Researcher: The target is the Achromobacter phage tail assembly chaperone protein (E, or 41 or 14).

Target sequence: MLDSSFFVSGGVQPRDVELSDGKKHRLYFKEYSGAAFTQYALAIRSKDLKEKAVGMAILIAASLCEADGSEAITFERACELKPEVMQAIFAKVMEVNGVKKEGEGEKNA

Starting minibinder: MSEEVRELKKVIDKDIDDWIEEMNELIEENDDLTEDILKDYEKTIKFLKKAAKTVKKENDLKALQQILAQVSYVAQMLFFDIYVFLQEKAARQ

In silico complex, binder last:
């Protein structure tokens, strides 16, 4: 296993994710790399609707981890997440990586 | 203005235009989308247009990268909601 210092910093961050079962699940996240974001950005710009739809799975696989930072999920397995689970986890990925949906409400019309 | 800033602005501008066009097409082609999706569509288009204006004035590379990330996040969440709706509709037919 490569030394964790070779990877994007920010450490492992826990988040409680409430899912459709009504339960909070303690999941762990790390910052995704610039390479992972580029792959995601390319996937969501695809003309192939299926590739576009699973773009979230790219960043989920790059960010969701075990408590020790090791891989928790492959891209292929992330593509198999139930839609509501994928969206809930992705929202936490964005939160951990400093990307806020609330910027949408900044315009006061 | 650096070459990287100029190129990133072009990427963001094209990305926003492409998202708006695609969302408009999806809305036009599907007359049975839910009220929640249509409300999110209106908010998303408004955000994208505001983001396009902000990009024109922005010269900081890190701020532009954040705008691209926000555009991607907001647009894909709407797209995904529409995609899931359409997949579920197809499964019922």
């Amino acid at each position: 296993m490569l030394d964790s210092s070779f990877f994007v910093s920010g450490g492992v961050q826990p988040r409680d994710v409430e899912l459709s079962d009504g339960k909070k699940h303690r999941l762990y996240f790390k910052e995704y790399s610039g390479a992972a974001f580029t792959q995601y950005a390319l996937a969501i710009r695809s003309k192939d609707l299926k590739e576009k739809a699973v773009g979230m799975a790219i960043l989920i696989a790059a960010s969701l981890c075990e408590a020790d930072g090791s891989e928790a999920i492959t891209f292929e397995r992330a593509c198999e997440l139930k839609p509501e689970v994928m969206q809930a986890i992705f929202a936490k990925v964005m939160e951990v990586n400093g990307v806020k949906k609330e910027g949408e409400g900044e315009k006061n019309a | 203005m650096s070459e990287e800033v100029r190129e990133l602005k072009k990427v963001i501008d094209k990305d926003i235009d492409d998202w708006i066009e695609e969302m408009n097409e999806l809305i036009e082609e599907n007359d049975d989308l839910t009220e929640d999706i249509l409300k999110d569509y209106e908010k998303t288009i408004k955000f994208l247009k505001k983001a396009a204006k902000t990009v024109k004035k922005e010269n900081d590379l890190k701020a532009l990268q954040q705008i691209l990330a926000q555009v991607s996040y907001v647009a894909q969440m709407l797209f995904f909601d529409i995609y899931v709706f359409l997949q579920e509709k197809a499964a019922r037919q």

Modeller: All structures and binding outcomes here are computed predictions, with nothing measured experimentally.

Researcher: The first step is p.Met77Pro, in the binder's third helix. What happens?

Modeller: Predicted affinity decreases sharply. Met77 rests against the target's Gln87 and Phe90, whereas the proline variant cannot be placed reliably. Proline lacks the backbone NH needed for helical hydrogen bonding, so it probably distorts the helix. The starting design remains the template, the best so far on which each step builds.

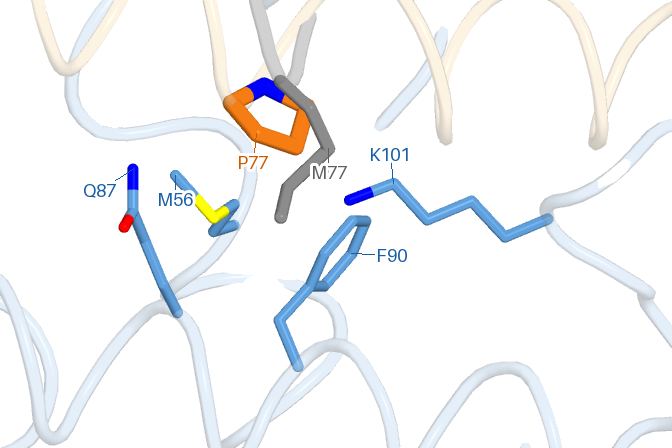
The substitution p.Met77Pro, with the old side chain gray, the new one orange, and target Met56, Gln87, Phe90 and Lys101 blue. These views use one predicted model apiece and draw its polar contacts as dashes; some don't hold up in repeat predictions, and the text doesn't count them.

Researcher: What about p.Tyr73Leu, a turn earlier?

Modeller: It is strongly disfavored by the calculation and is dropped. Tyr73 lies against target Phe90, Met94, Val99, Lys100 and Lys101, and leucine keeps all but Lys100. Elsewhere, binder Met77 gains target Ala91, while binder Phe47 loses target Gly103. A broad aromatic ring may cover this patch better than leucine can.

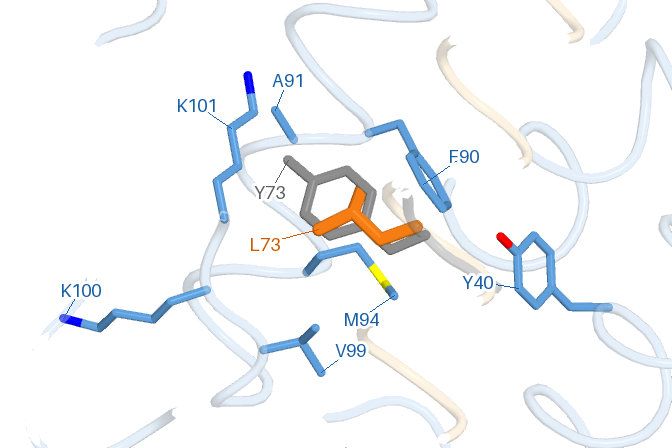
The substitution p.Tyr73Leu beside target Phe90, Met94, Val99, Lys100 and Lys101.

Researcher: And p.Val84Ile, farther along that helix?

Modeller: It is predicted to be harmless but no help, so valine stays. Either residue meets target Pro83, and the extra carbon finds no new partner. Binder Phe47 again loses target Gly103.

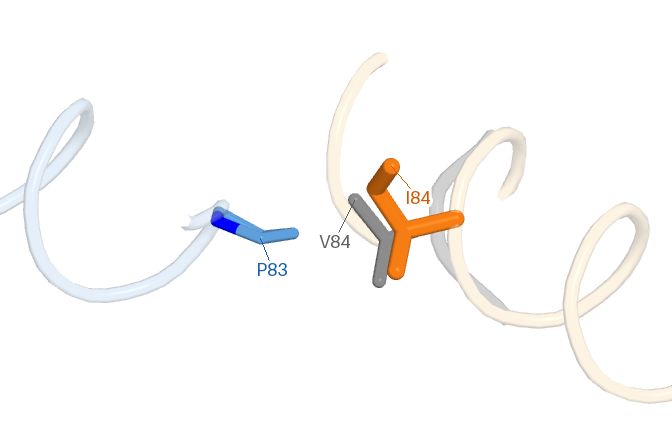
The substitution p.Val84Ile next to target Pro83.

Researcher: How does p.Tyr73Ile fare?

Modeller: It is predicted to diminish binding greatly, and the template keeps tyrosine. Isoleucine retains target Phe90, Met94 and Val99 but reaches neither Lys100 nor Lys101, and binder Ala69 separates from target Val99. Together with leucine, this suggests that hydrophobicity alone cannot replace tyrosine's reach and shape.

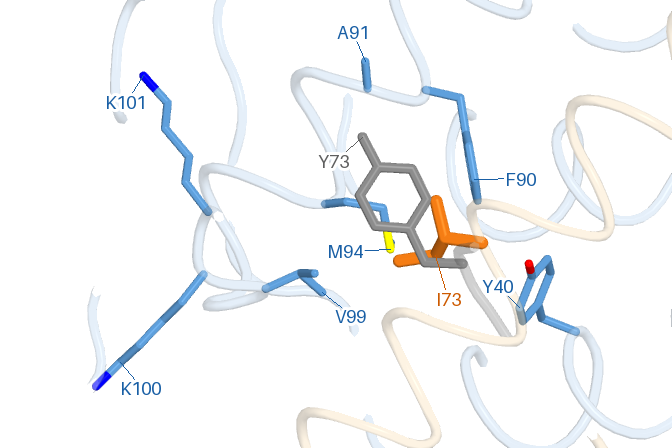
The substitution p.Tyr73Ile with target Phe90, Met94, Val99, Lys100 and Lys101.

Researcher: What does the neighboring p.Ser72Phe do?

Modeller: It is predicted to boost binding, and this design becomes the template. Serine contacts only target Tyr40, including through a backbone hydrogen bond. Phenylalanine spreads across target Tyr40, Ala41, Ile44 and Arg45. Burying that largely nonpolar helical surface plausibly outweighs the losses: binder Phe47 leaves target Gly103, and binder Gln76 gives up its hydrogen bond to the backbone of target Lys52.

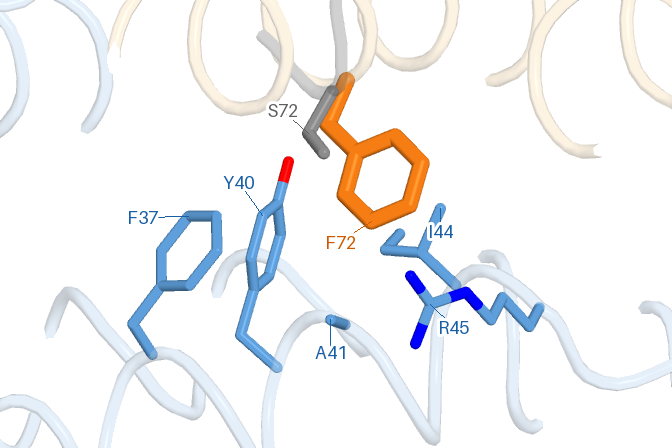
The substitution p.Ser72Phe among target Phe37, Tyr40, Ala41, Ile44 and Arg45.

Researcher: With Phe72 carried forward, what comes of p.Gln76Met in the same helix?

Modeller: The calculation strongly disfavors it, so it is discarded. In the template, Gln76 sits against target Ile44 and Met56, but with methionine no dependable binding arrangement emerges. Those nonpolar neighbors might seem to suit methionine, so the contacts do not explain the result.

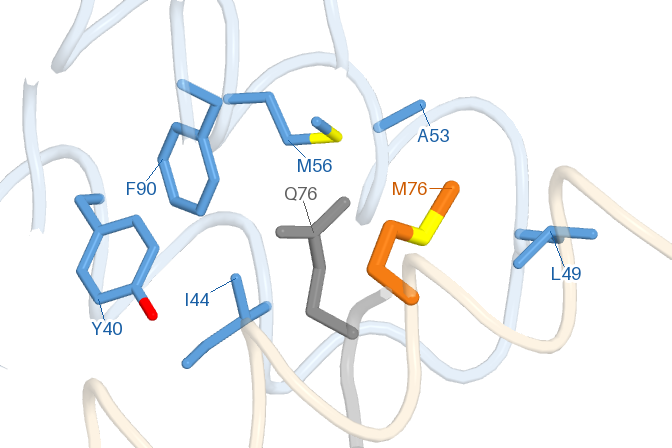
The substitution p.Gln76Met near target Tyr40, Ile44, Met56 and Phe90.

Researcher: And p.Glu22Tyr, in the binder's first helix?

Modeller: Predicted affinity decreases, and glutamate stays. Glu22 forms a salt bridge with target Lys52. Tyrosine still touches that lysine but cannot pair with its charge, which is the likely cost. A new contact between binder Phe72 and target Phe37 does not make up the difference.

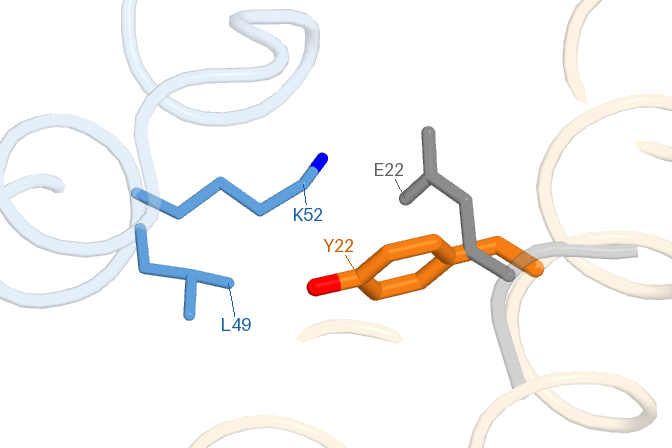
The substitution p.Glu22Tyr beside target Leu49 and Lys52.

Researcher: What about p.Lys50Arg, in the second helix?

Modeller: Predicted binding is essentially unchanged, and the template stands. Lys50 has no consistent partner on the target, and arginine only grazes target Glu106. Binder Gln70 also picks up target Lys100. Keeping the same charge at the edge of the interface seems to matter little.

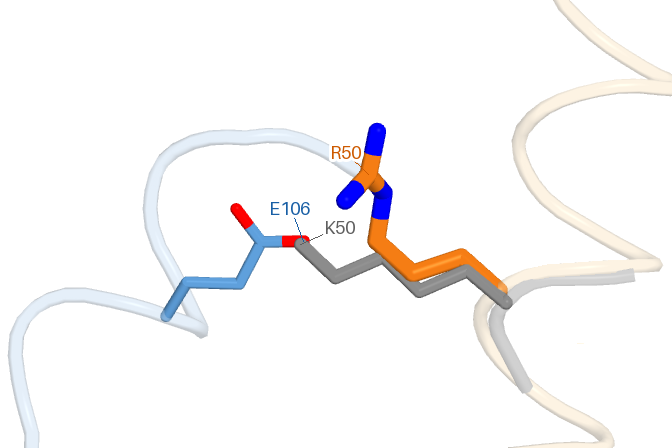
The substitution p.Lys50Arg with target Glu106.

Researcher: Back in the third helix, how does p.Phe80Asp turn out?

Modeller: It is predicted to be very harmful and is not kept. Phe80 nestles among target Ala53, Met56, Pro83, Met86 and Gln87, while aspartate leaves the binder's placement uncertain. A short, charged side chain would leave this mostly hydrophobic pocket unfilled and be costly to bury, which probably explains the drop.

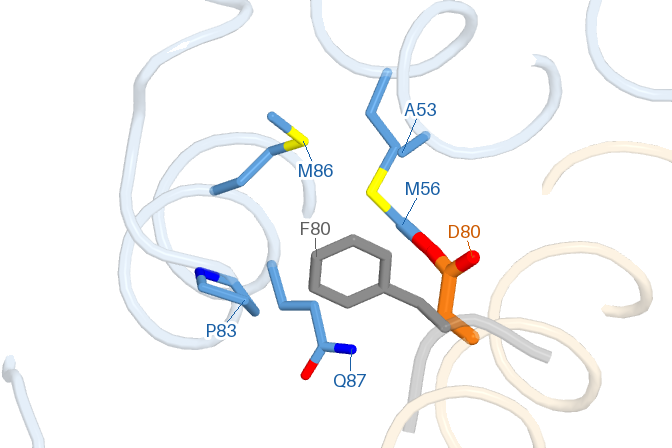
The substitution p.Phe80Asp amid target Ala53, Met56, Pro83, Met86 and Gln87.

Researcher: What follows from p.Val74Asn, also in that helix?

Modeller: The calculation is about indifferent, so valine remains. Val74 only brushes target Lys101 and Glu102. Asparagine engages both more fully and hydrogen bonds to the Glu102 backbone. A bond to this loop may be worth little more than the bonds to water it replaces.

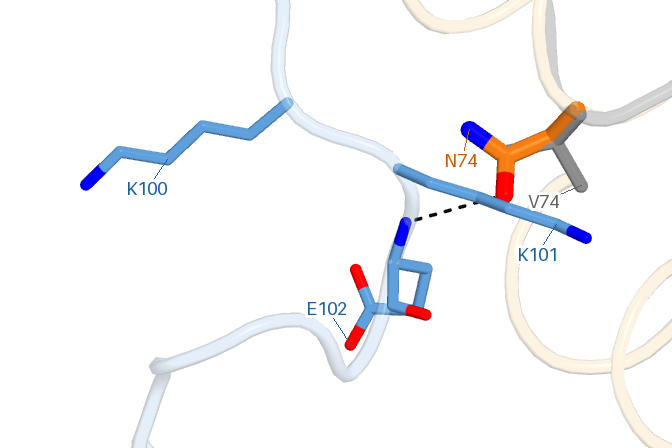
The substitution p.Val74Asn alongside target Lys100, Lys101 and Glu102.

Researcher: And p.Gln76Phe?

Modeller: Predicted affinity decreases steeply, leaving the template as it is. Compared with glutamine, the ring keeps target Met56, loses Ile44 and reaches Lys52 and Ala53. Meanwhile binder Phe79 and Phe80 both lose target Ala53, and binder Phe72 loses target Arg45. The bulky ring appears to crowd its neighbors out of position.

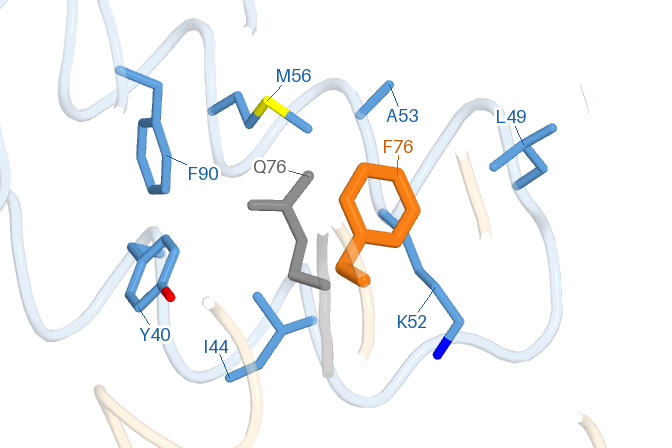
The substitution p.Gln76Phe among target Ile44, Lys52, Ala53 and Met56.

Researcher: What does p.Phe79Val do, one turn along?

Modeller: It is predicted to diminish binding and is set aside. Phe79 spans target Leu49, Lys52 and Ala53, whereas valine reaches only Lys52. Binder Tyr83 also loses target Ala53, although binder Glu22 gains target Lys47. Valine is probably too short to cover this surface.

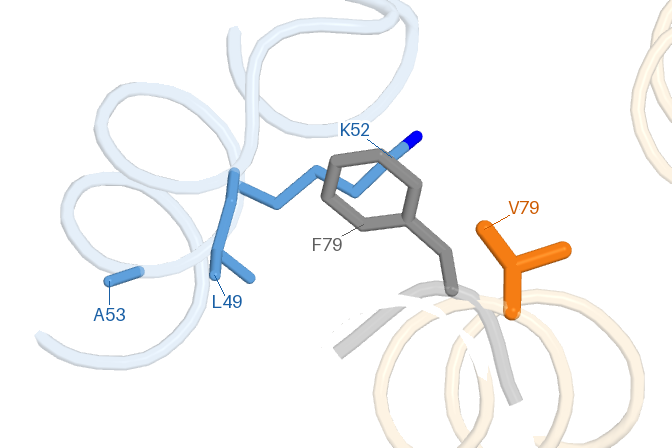
The substitution p.Phe79Val facing target Leu49, Lys52 and Ala53.

Researcher: How about p.Gln76Thr?

Modeller: This step is predicted to be helpful, so Thr76 joins Phe72 in the template. Threonine keeps target Ile44 and Met56, adds Tyr40 and Phe90, and hydrogen bonds to Tyr40. Given the methionine and phenylalanine results, the site seems to prefer a compact side chain with a polar group.

The surroundings shift too. Binder Trp19 trades target Lys52 for a hydrogen bond to the backbone of target Ile44. Binder Leu26 and Phe72 gain target Leu49 and Phe37, respectively, while binder Phe79 loses target Ala53.

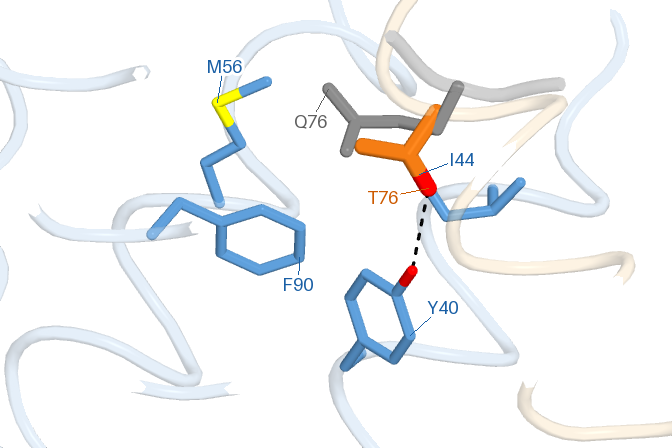
The substitution p.Gln76Thr with target Tyr40, Ile44, Met56 and Phe90.

Researcher: On that template, what is the effect of p.Gln70Glu, earlier in the third helix?

Modeller: It is predicted to be neutral and is not carried forward. Gln70 hydrogen bonds to the backbone of target Lys100, while glutamate merely skims target Val99 and Lys100. That bond to the loop apparently contributes little.

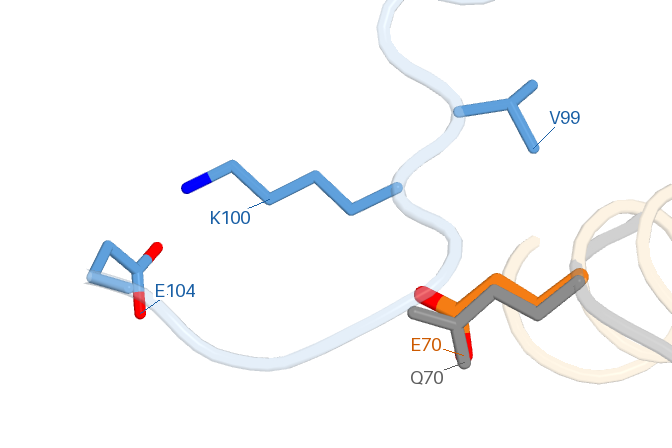
The substitution p.Gln70Glu near target Val99, Lys100 and Glu104.

Researcher: And p.Met77His?

Modeller: It is heavily disfavored by the calculation, so methionine stays. Its packing against target Gln87 and Phe90 gives way to a complex that cannot be modelled with confidence. Histidine does not break helices as proline does, which suggests that methionine's flexible, nonpolar side chain matters in itself.

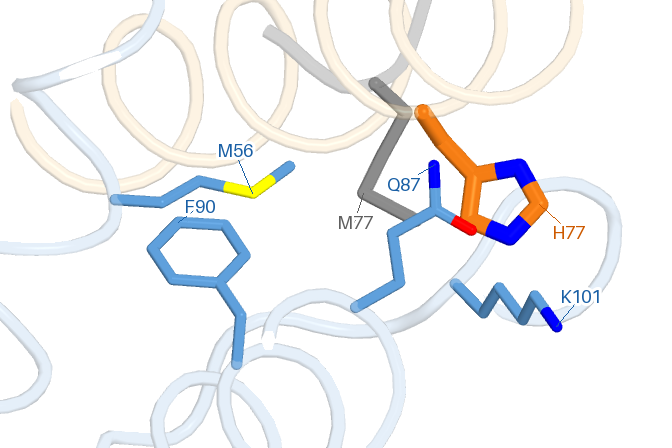
The substitution p.Met77His beside target Met56, Gln87, Phe90 and Lys101.

Researcher: What happens with p.Val11Glu, in the first helix?

Modeller: Predicted affinity hardly moves, and the template is unchanged. Valine makes only glancing contact with target Arg45, whereas glutamate lies against it and forms a salt bridge. Binder Asp15 already pairs with that arginine, so another acid may be redundant.

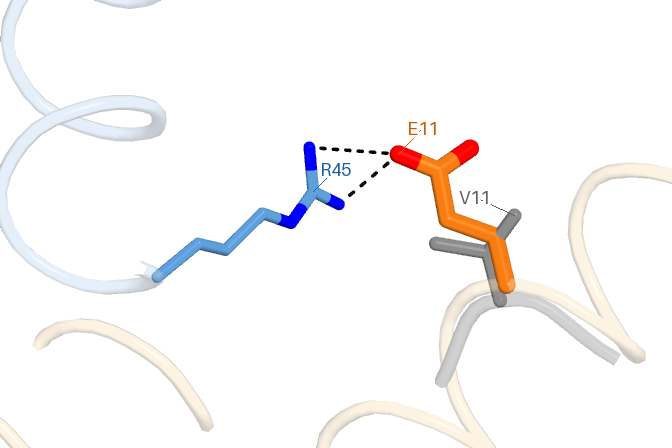
The substitution p.Val11Glu next to target Arg45.

Researcher: Which design is best overall?

Modeller: The one carrying p.Ser72Phe and p.Gln76Thr. It is predicted to bind far better than the starting design, and its interface is modelled with confidence.

Final sequence: MSEEVRELKKVIDKDIDDWIEEMNELIEENDDLTEDILKDYEKTIKFLKKAAKTVKKENDLKALQQILAQVFYVATMLFFDIYVFLQEKAARQ

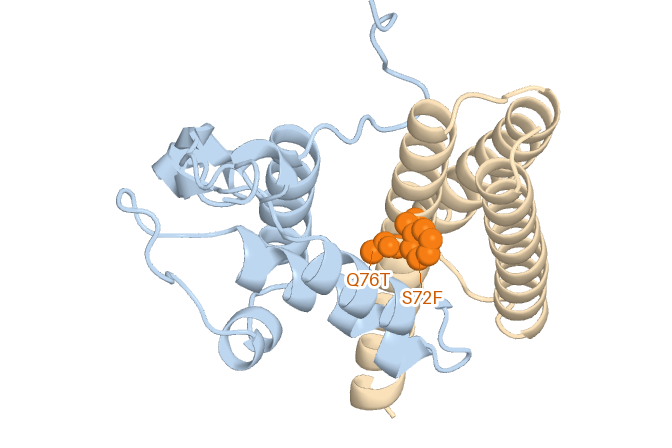
The whole final complex, with the target pale blue, the binder pale orange, and the side chains from p.Ser72Phe and p.Gln76Thr as orange spheres.

Researcher: So what does this target want from a binder?

Modeller: The predictions favor a largely hydrophobic face on the binder's third helix, with aromatic rings around a small polar residue. Binder Phe72 covers the target helix from Phe37 to Arg45, and binder Tyr73 covers target Phe90, Met94 and the following loop. Binder Phe79 lies over target Leu49 and Lys52, while binder Phe80 fills the pocket around target Met56 and Met86. Between them, the binder does best with compact Thr76 bonding to target Tyr40 and flexible Met77 against target Gln87 and Phe90. On the first helix, an acid at position 22 is favored opposite target Lys52.

The predictions argue against replacing the binder's rings at 73 or 79 with smaller aliphatic groups, placing aspartate at 80, using methionine or phenylalanine at 76, or putting proline or histidine at 77. Extra polar contacts at the rim, as from binder positions 11 and 74, bring no clear predicted gain.